Designing an antibody Fv against a RidA family protein

Our target is a RidA family protein from Companilactobacillus. The site we are looking at consists mostly of loops: a stretch near the N-terminus and a lysine-bearing loop further along, bordered by a short piece of strand and part of a helix.

Here is the target: MQRIISNQAPDAIGPYIHATQFNNLIFTSGQIGLDPKTNKVVEGISNQSKQVMDNLASILETADSDLDHVLKATVYLSNMNNFQTFNKIYQNYFNDSYPARTAIEISKLPMDALIEIEMVAEIK

And here is the starting Fv: VH: QVQLVQSGAEVKKPGSSVKVSCKASGYTKDSFRMEWVRQAPGQGLEWMGIIYASFEFTDYNQRFKGRVTITADESTSTAYMELSSLRSEDTAVYYCARKVYINDVKRTLWGQGTLVTVSS VL: DIVMTQTPLSLSVTPGQPASISCRSSQSLSYSERDTFLHWYLQKPGQSPQLLIYEDSNRASGVPDRFSGSGSGTDFTLKISRVEAEDVGVYYCMQNLERRATFGQGTKLEIK

In silico complex, binder last:
């Protein structure tokens, strides 16, 4: 099992790592919309969705992967009314094919974030 | 304008505890984080631990596990490092340090250091 | 713990001459070409440490371009192309790959 740490994503603040890799599979930690420089959650669902996707892309890049090699995305929203706004931003990060996806509403996320996403991907 | 100011030098007896403070002044948009590093006389630098205050998360050098406690008060922008069960080999200058971005430029700020002397 | 080994531990350099300091880690500090967790600090006499080079090769703000860092994996080098009197002090490499940082022993640089 390999350990994956990116210096382009927010610090792993807690007892976890950015991702682990077993064979050709990469399992990311859940990412919220933290700015990698300030470690503060950016304001609003649009900015948080962009930041989450950028943070995940950075982690995948370090693992010799990218968003085009994601097998499964799991999306946690604090309010399902935000789904359509999130979805419009999310689709712009993929070219012609989309990963399998689960999206659910939950009662609360760390740092009162509006969205958290985790991914399973394969190496390029 | 951003700086770290530490509490003054202390003389302690073996077996006692010391608590060093570190006040961050000046504005940054960064979340409050602080690291502690010590330097025994004539020796190199030794990392002690880190706090991410808003995340209520600390991590420590295992050498000090059980003897060091790092805390913070975000309302006063002050971090604290407490070292218990002091020994003579704990005589050192204790530094706080903080990574920040000022105008998108990465900086690492260091306090002026606090000499802690442990003697009977 | 990741052990950081510096060589030499002491340098005596004539002003204007180059200096080179090596740092070796007990494990790789690079996961990709841009993700290097190796940094250099300078502690001038009587002062707190100051960041000199971060992430292997990036000069901190205000650091002259006569300072350069290079390396990969487990082997890293700090070079000073022309040593000046203000460069006197102790140089430390530091890793923070997995948050729990460790420092090299330090390299004391003096003027001949």
């Amino acid at each position: 099992m390999q350990r994956i740490i990116s210096n382009q994503a927010p610090d792993a603040i807690g007892p976890y790592i950015h991702a682990t890799q077993f064979n050709n599979l990469i399992f990311t930690s859940g990412q919220i919309g933290l700015d990698p420089k300030t470690n503060k959650v950016v304001e609003g669902i649009s900015n948080q969705s962009k930041q989450v996707m950028d943070n995940l892309a950075s982690i995948l890049e370090t693992a010799d992967s990218d968003l085009d090699h994601v097998l499964k995305a799991t999306v946690y929203l604090s309010n399902m009314n935000n789904f359509q706004t999130f979805n419009k931003i999310y689709q712009n990060y993929f070219n012609d094919s989309y990963p399998a996806r689960t999206a659910i509403e939950i009662s609360k996320l760390p740092m009162d974030a509006l969205i958290e996403i985790e991914m399973v991907a394969e190496i390029k | 304008q951003v700086q770290l100011v530490q509490s003054g030098a202390e003389v302690k007896k073996p077996g006692s505890s010391v608590k060093v403070s570190c006040k961050a002044s000046g504005y940054t948009k960064d979340s409050f984080r602080m690291e502690w590093v010590r330097q025994a006389p004539g020796q190199g630098l030794e990392w002690m631990g880190i706090i991410y205050a808003s995340f209520e998360f600390t991590d420590y050098n295992q050498r000090f596990k059980g003897r060091v406690t790092i805390t913070a008060d975000e309302s006063t922008s002050t971090a604290y490092m407490e070292l218990s069960s002091l020994r003579s080999e704990d005589t050192a200058v204790y530094y706080c340090a903080r990574k920040v971005y000022i105008n998108d430029v990465k900086r690492t700020l260091w306090g002026q250091g606090t000499l802690v002397t442990v003697s009977s | 713990d990741i052990v950081m080994t510096q060589t030499p531990l002491s340098l005596s350099v004539t002003p204007g001459q180059p200096a080179s300091i090596s740092c070796r880690s007990s494990q790789s500090l690079s996961y990709s070409e841009r993700d290097t967790f190796l940094h250099w600090y300078l502690q001038k006499p009587g002062q707190s440490p100051q960041l000199l080079i971060y992430e292997d090769s990036n000069r901190a703000s205000g650091v002259p371009d006569r300072f350069s860092g290079s390396g990969s994996g487990t082997d890293f080098t700090l070079k000073i192309s022309r040593v000046e009197a203000e460069d006197v002090g102790v140089y430390y490499c530091m890793q923070n790959l997995e948050r729990r940082a460790t420092f090299g022993q330090g390299t004391k640089l003096e003027i001949k």

Numbering runs sequentially along each chain, without a standard antibody scheme. Binder residues always carry the label VH or VL, and unlabelled residues belong to the target. Nothing here is measured: the structures are predictions, and every effect on binding comes from how the predicting model scores the interface.

At the start, VH Ser31 lies against Thr38, Asn39 and Lys40, while the aromatic residues of CDR-H2 gather around Ile13. VH Arg33 forms a salt bridge with Asp11, and VH Asp104 forms one with Lys37. VL covers Ile5 through Asn7 and makes salt bridges to Arg3 and Glu61. Each variant is made from the best design so far, which we call the parent, and is compared with it.

1. We begin with VL D35N, in CDR-L1, which scores about level with the parent. The aspartate rests against Ser6, Asn7 and Thr62, hydrogen bonding to Thr62 and the Asn7 backbone. Asparagine keeps those bonds and adds others to the Asn7 side chain and the Ile5 backbone, as an amide that both donates and accepts can do. VL Tyr31 also picks up Ile4 and Thr62. Extra contacts, then, need not mean better predicted binding, and the aspartate stays.

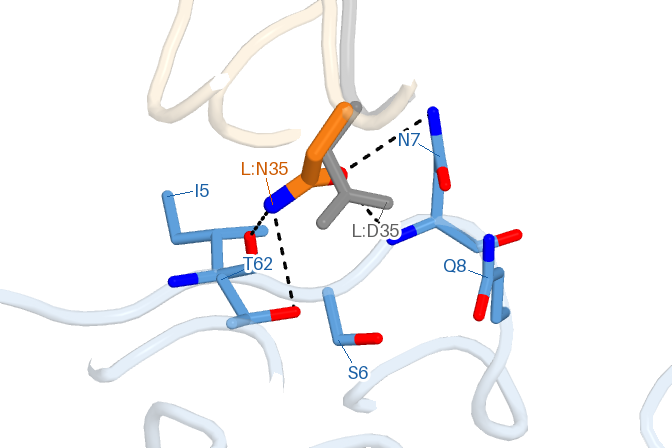
VL D35N beside Ile5, Ser6, Asn7 and Thr62, with the old side chain in gray, the new one in orange and target residues in blue. In every panel, a dashed line is a polar contact in that particular model; the discussion ignores those that don't recur across predictions.

2. Next comes VH K99T + VL T36I, and this variant is superior by the score. In CDR-H3, VH Lys99 only grazes Asp11, and threonine has no steady contact at all. In CDR-L1, VL residue 36 just brushes Asn7 both before and after. VL Tyr31 gains contact with Ile4, but it does so in variant 1 too, without benefit. The contacts do not explain this gain, and we cannot divide the credit between the mutations. Both go into the new parent.

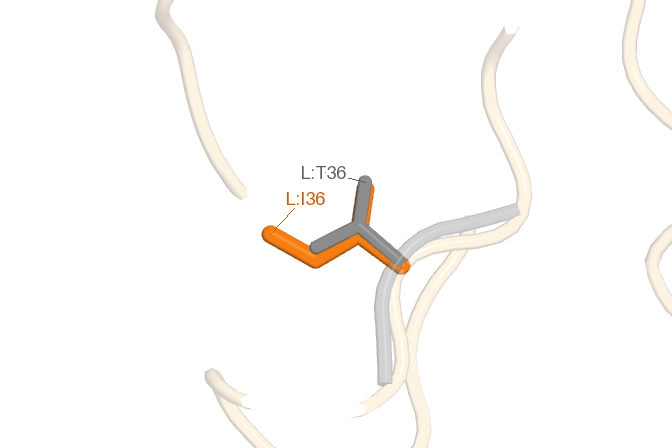
VL T36I, with no target residue near enough to be drawn.

3. VH S31Q, in CDR-H1, is expected to hurt. Serine holds the backbone of Thr38 through both its own backbone and its hydroxyl, and sits against Asn39 and Lys40. Glutamine keeps the backbone pairing and the Asn39 contact but gives up the side-chain bond and Lys40, while VH Lys29 comes away from Thr38. A short hydroxyl seems well placed to reach a backbone this close. We keep serine.

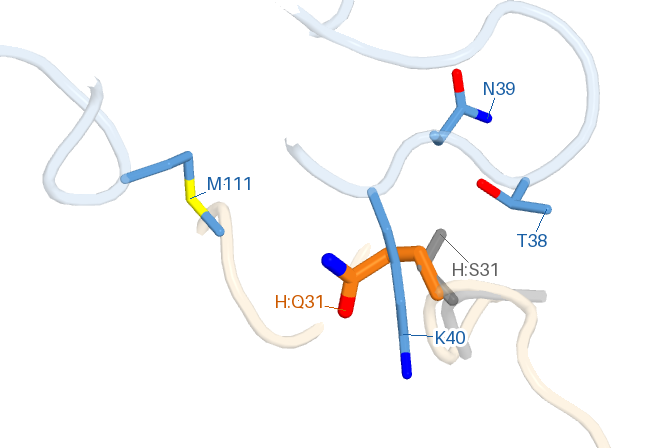
VH S31Q with Thr38, Asn39, Lys40 and Met111.

4. With VL F37M, we get a variant that is far inferior by the score. The parent's phenylalanine, in CDR-L1, lies against Ile5 and Asn7. The variant cannot be placed on the target with confidence, so we have no new contacts to read. Methionine is hydrophobic too, which suggests that the flat, rigid shape of the ring matters here. The parent is unchanged.

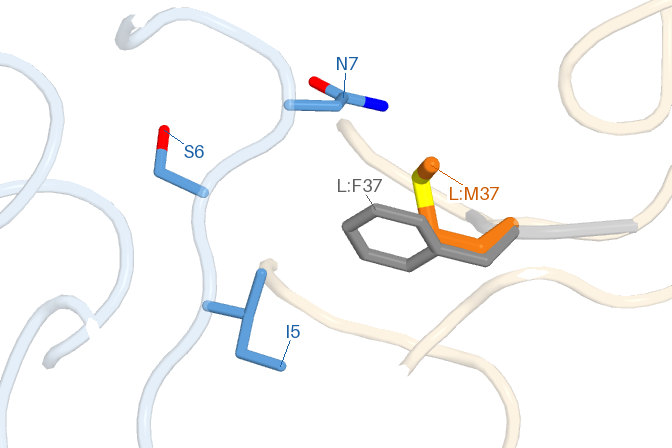
VL F37M overlaid on the parent's pose, next to Ile5, Ser6 and Asn7.

5. Now take VH D30R, which is expected to hurt a great deal. This CDR-H1 aspartate touches Thr38, and with arginine no reliable arrangement of the complex emerges. Notice that Thr38 shares its loop with Lys37 and Lys40. Turning a negative charge into a long, positive side chain beside those lysines could well cause repulsion, although that is an inference. The mutation is dropped.

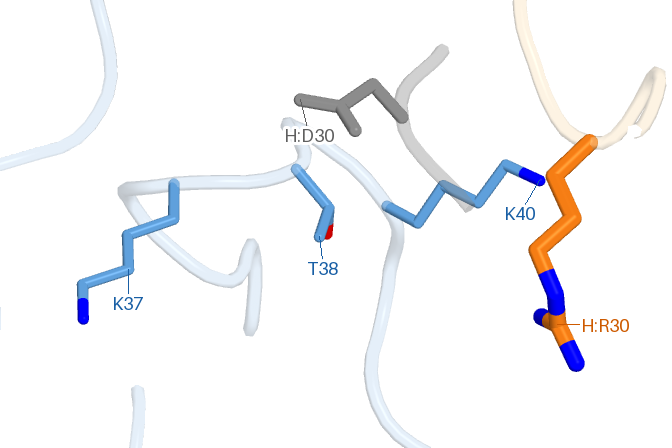
VH D30R superimposed on the parent's pose, with Lys37, Thr38 and Lys40.

6. The score puts VH S31Y far below the parent. Of serine's contacts, tyrosine retains only Asn39, losing Lys40 and all hydrogen bonding to Thr38. The effect spreads: VH Asp30 leaves Thr38, and VH Tyr52 no longer rests against Asp11. The ring is probably too bulky to let the binder and target backbones meet, and serine remains.

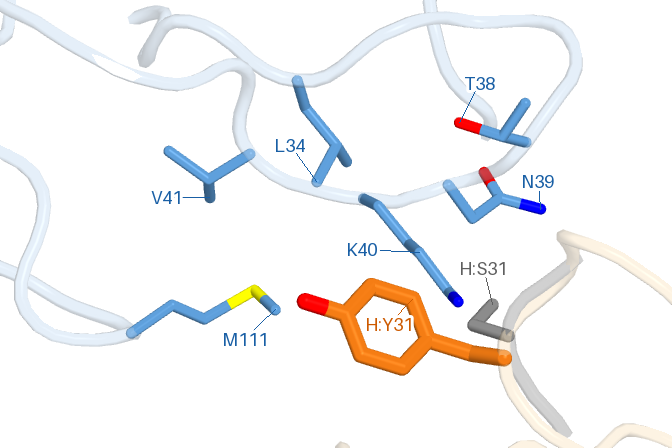
VH S31Y among Leu34, Thr38, Asn39, Lys40 and Met111.

7. VL Y31Q, in CDR-L1, is expected to help. Tyrosine spreads across Arg3, Ile4 and Ile5, whereas glutamine touches only Ile5 and hydrogen bonds to its backbone. Meanwhile VL Arg34 gains hydrogen bonds to Ser6, Thr62 and the backbone of Ser58, though VH Lys29 loses its contact with Thr38. One reading is that the slimmer amide suits the exposed backbone and lets the rest of the binder's loop settle against the target's helix. This variant becomes the parent.

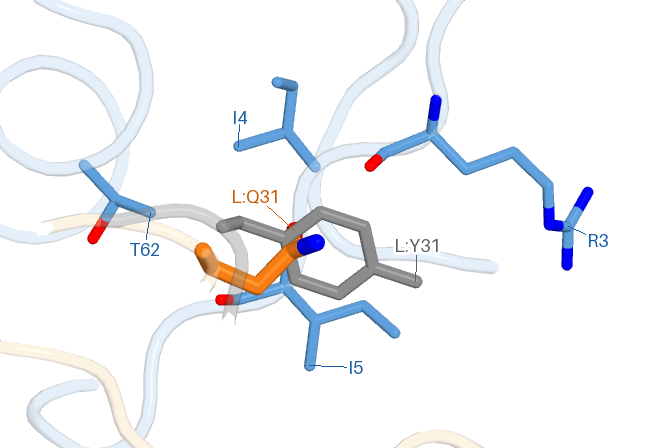
VL Y31Q with Arg3, Ile4, Ile5 and Thr62.

8. The combination VL Q31Y + VL E98D is inferior by the score. Tyrosine again covers Arg3 through Ile5, also reaching Thr62 and bonding to the Arg3 backbone, and the backbone of VL Ile36 gains a bond to Asn7. But VL Arg34 loses its bonds to Ser6, Ser58 and Thr62. In CDR-L3, aspartate preserves glutamate's salt bridge with Arg3 and its contact with Ile5. Given variant 7, the tyrosine is the likely cause, though the shorter acid is not tested alone. Neither mutation is kept.

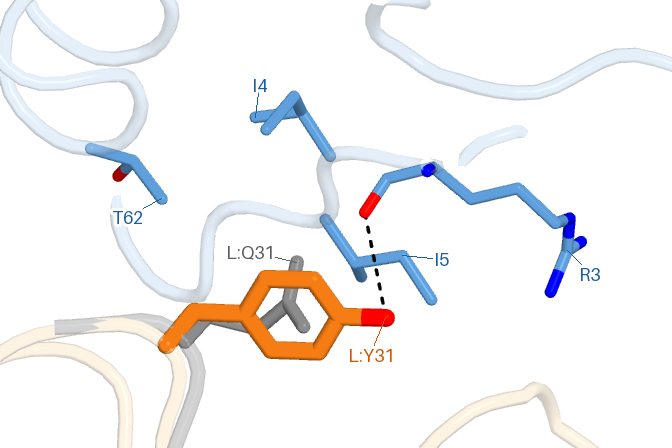
VL Q31Y alongside Arg3, Ile4, Ile5 and Thr62.

9. VH S31Y, now made in the current parent, is again expected to hurt, though less severely. This time tyrosine hydrogen bonds to Asn39 and reaches Ile13. It still forfeits the Thr38 bonds and the Lys40 contact, and packing is lost between VH Tyr52 and Asp11 and between VH Phe55 and Leu34. What the ring gains apparently fails to replace what it disturbs, so we stay with serine.

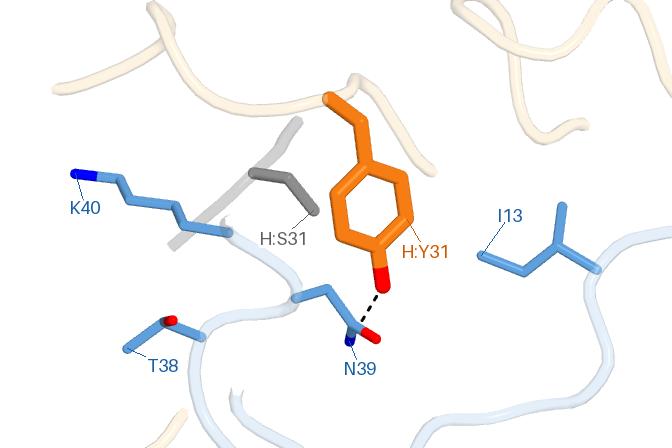
VH S31Y with Ile13, Thr38, Asn39 and Lys40.

10. For VL F37T, the result is an inferior score. In this parent the phenylalanine spans Ile5, Ser6 and Asn7, while threonine scarcely reaches Asn7. The backbone of VL Ile36 gains a bond to Asn7, but VL Arg34 loses its bonds to Ser6 and Ser58 and its packing against Glu61. Together with the methionine result, this suggests that the ring both covers the target and supports CDR-L1. Phenylalanine is retained.

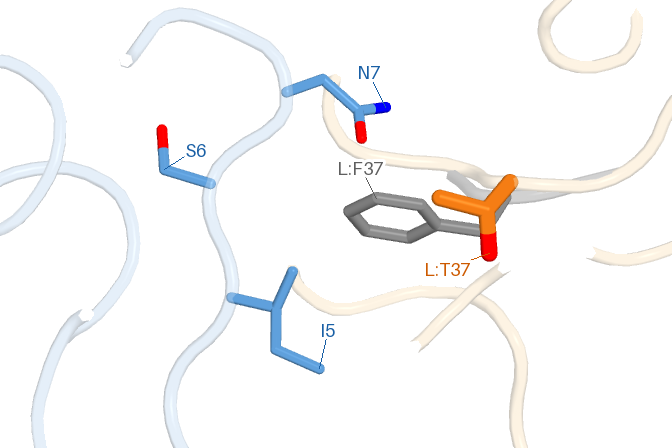
VL F37T beside Ile5, Ser6 and Asn7.

11. VH S31A + VH K106L is expected to hurt badly. The Fv is modelled in a different pose, where alanine makes no lasting contact in place of serine's hold on Thr38 through Lys40. VH residue 106, in CDR-H3, has no steady target contact as either lysine or leucine. The missing hydroxyl may matter, or CDR-H3 may change shape, and this pair cannot tell us which. We carry neither forward.

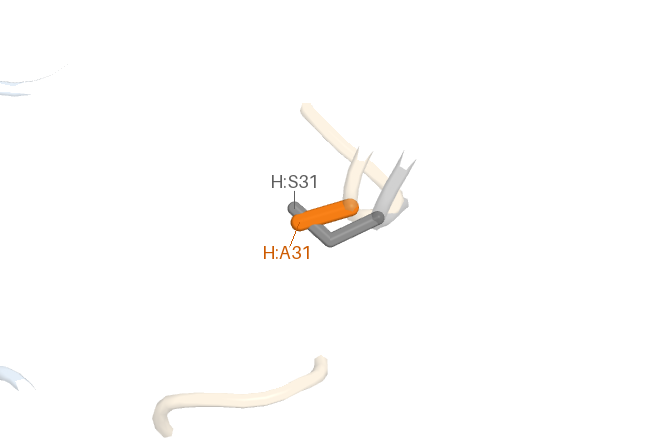
VH S31A, with the parent overlaid on the variant's pose and no target residue within drawing distance.

12. Pairing VH S31D + VL E55L gives a far inferior score. In the parent, the serine binds Thr38 and the CDR-L2 glutamate lies against Asn7. The variant sits differently on the target, with aspartate just grazing Phe83 and leucine grazing Thr85, both outside the original site. Since the VH and VL sides of the interface change together, neither mutation can take the blame alone. Both are discarded.

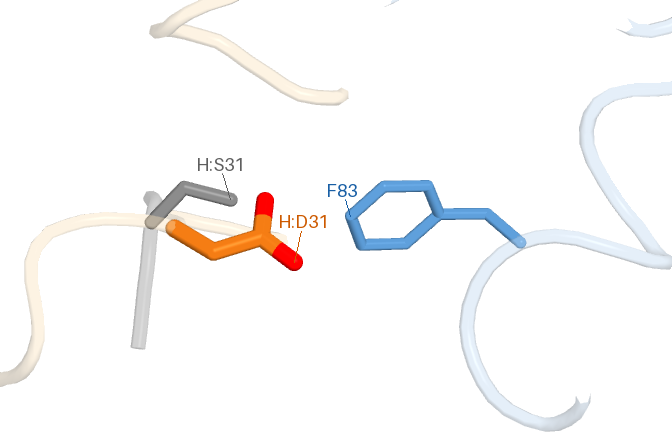
VH S31D near Phe83, with the parent superimposed on the variant's pose.

13. In CDR-H3, VH Y101D is expected to hurt greatly. Tyrosine lies against Lys37, and you might think an acid would pair with that lysine, but the aspartate finds no stable partner on the target. The salt bridge from VH Arg33 to Asp11 also goes, as does the packing of VH Tyr52 on Asp11 and of VH Ser31 on Lys40. Lys37 already has VH Asp104 for its charge, so it may be better served by a ring along its hydrocarbon stem. Tyrosine stays.

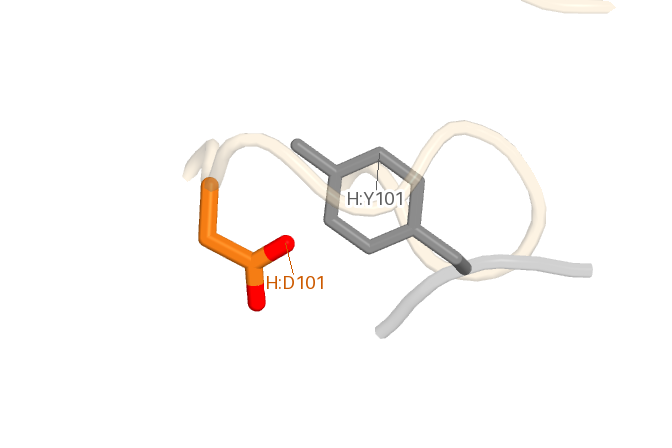
VH Y101D, with the parent laid over the variant's pose and no target residue close enough to show.

14. VH S31E is expected to make little difference. Like glutamine, glutamate keeps the backbone bond with Thr38 and the contact with Asn39, while losing the side-chain bond and the packing on Lys40. Those contacts do not explain why it fares better than glutamine. Its negative charge near Lys37 and Lys40 may compensate, though the two variants also have different parents. With no gain, serine remains.

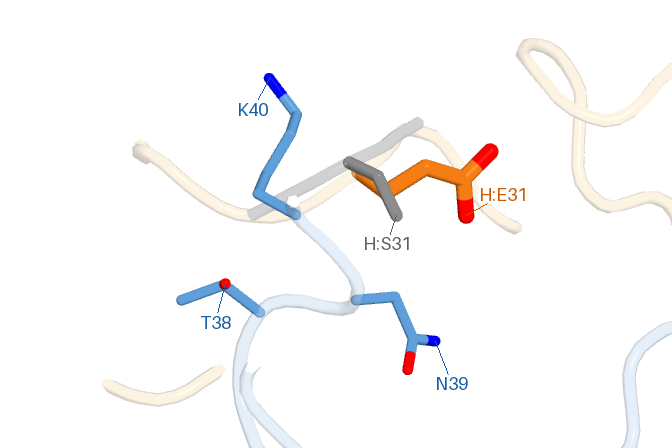
VH S31E next to Thr38, Asn39 and Lys40.

15. By the score, VH F55M + VL L97I is comparable to the parent. The CDR-H2 phenylalanine touches Ile13, Leu34, Asn39 and Met111, and methionine keeps just Ile13 and Met111. In CDR-L3, leucine rests on Ile5, which isoleucine only skims. These hydrophobic substitutions appear tolerated, at least together, but they offer no advantage and the parent stands.

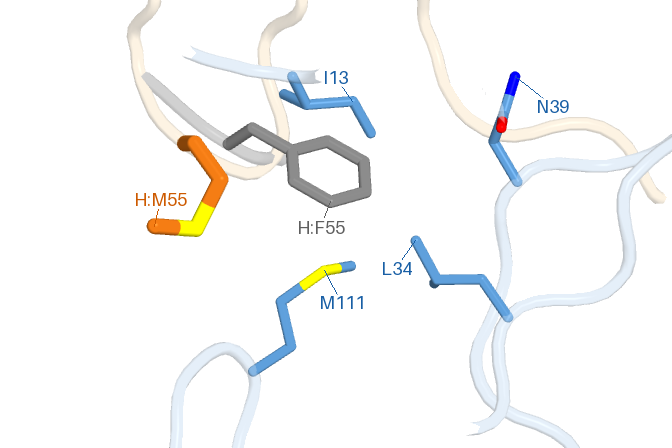
VH F55M with Ile13, Leu34, Asn39 and Met111.

16. VH F55Y + VL D35R comes out far inferior by the score. There is no trustworthy model of this complex, so we reason from the parent. Tyrosine would bring a hydroxyl to the largely nonpolar patch of Ile13, Leu34 and Met111. Arginine would replace a compact acceptor, bonded to Thr62 and the Asn7 backbone, with a long, positively charged donor. Either or both could be responsible, and neither is adopted.

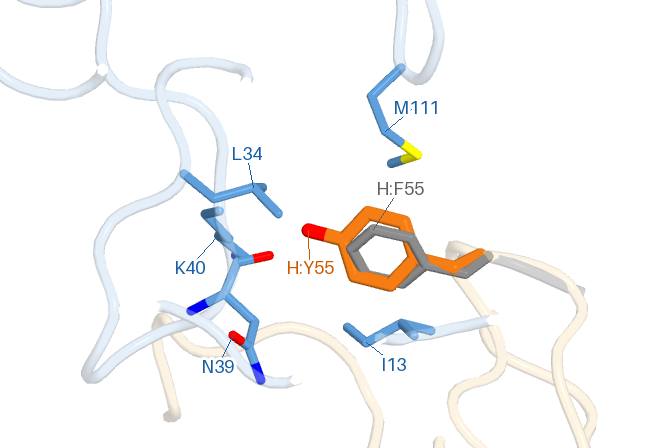
VH F55Y overlaid on the parent's pose, among Ile13, Leu34, Asn39, Lys40 and Met111.

17. Together, VH F57Y + VL Q31Y are expected to hurt. In CDR-H2, tyrosine covers Ile13 and Gly14 just as phenylalanine does. VL Tyr31 trades the Ile5 backbone bond for packing along Arg3 through Ile5. VL Arg34 loses its bond to Ser6 and its contact with Gln8, and VH Tyr52 stops packing against Asp11. This fits the preference for glutamine seen in variant 7, while the effect of VH F57Y alone remains unknown. We keep the parent.

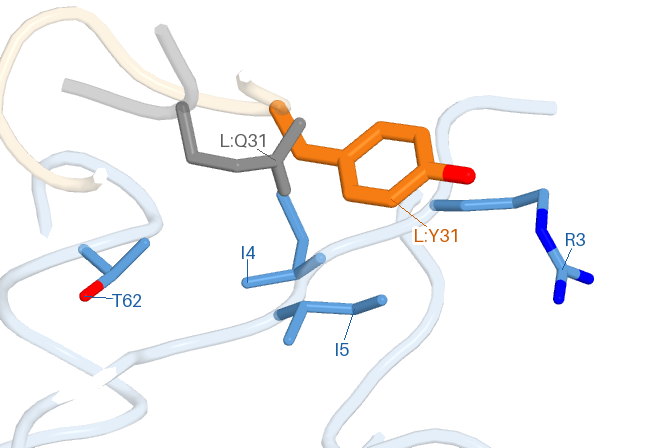
VL Q31Y shown with Arg3, Ile4, Ile5 and Thr62.

That leaves variant 7 as the best design overall. It carries VH K99T + VL Y31Q + VL T36I, is superior to the start by the score, and has a confidently predicted interface.

Here is its sequence: VH: QVQLVQSGAEVKKPGSSVKVSCKASGYTKDSFRMEWVRQAPGQGLEWMGIIYASFEFTDYNQRFKGRVTITADESTSTAYMELSSLRSEDTAVYYCARTVYINDVKRTLWGQGTLVTVSS VL: DIVMTQTPLSLSVTPGQPASISCRSSQSLSQSERDIFLHWYLQKPGQSPQLLIYEDSNRASGVPDRFSGSGSGTDFTLKISRVEAEDVGVYYCMQNLERRATFGQGTKLEIK

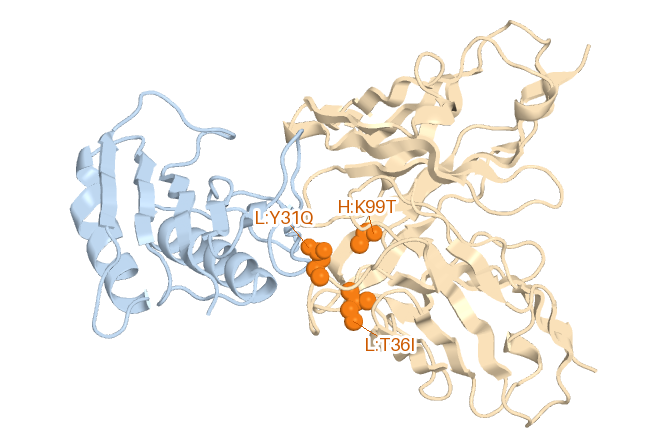
The whole final complex, with the target in pale blue, the binder in pale orange and the side chains that differ from the start as orange spheres.

So what does this target want from a binder? Along Lys37 through Lys40, the predictions favor close backbone pairing through VH Ser31, with glutamate tolerated there, supported by an acid at VH 30 and an aromatic ring at VH 101. Around Ile13, they favor hydrophobic cover from VH Phe55 and VH Phe57, and methionine appears acceptable at VH 55. The best design also keeps its salt bridges to Arg3, Asp11, Lys37 and Glu61.

Along Ile5 through Asn7, the predictions favor phenylalanine at VL 37, a short polar aspartate or asparagine at VL 35, and glutamine at VL 31, which bonds to the target's backbone and seems to let VL Arg34 engage the helix more fully. They also favor VH Thr99 and VL Ile36 as a pair, for reasons the contacts leave open.

The same predictions argue against tyrosine or glutamine at VH 31, arginine at VH 30, tyrosine at VL 31, and giving up the rings at VL 37 and VH 101. Above all, they favor side chains that leave the neighboring contacts and backbone hydrogen bonds intact, even over those that touch more of the target themselves.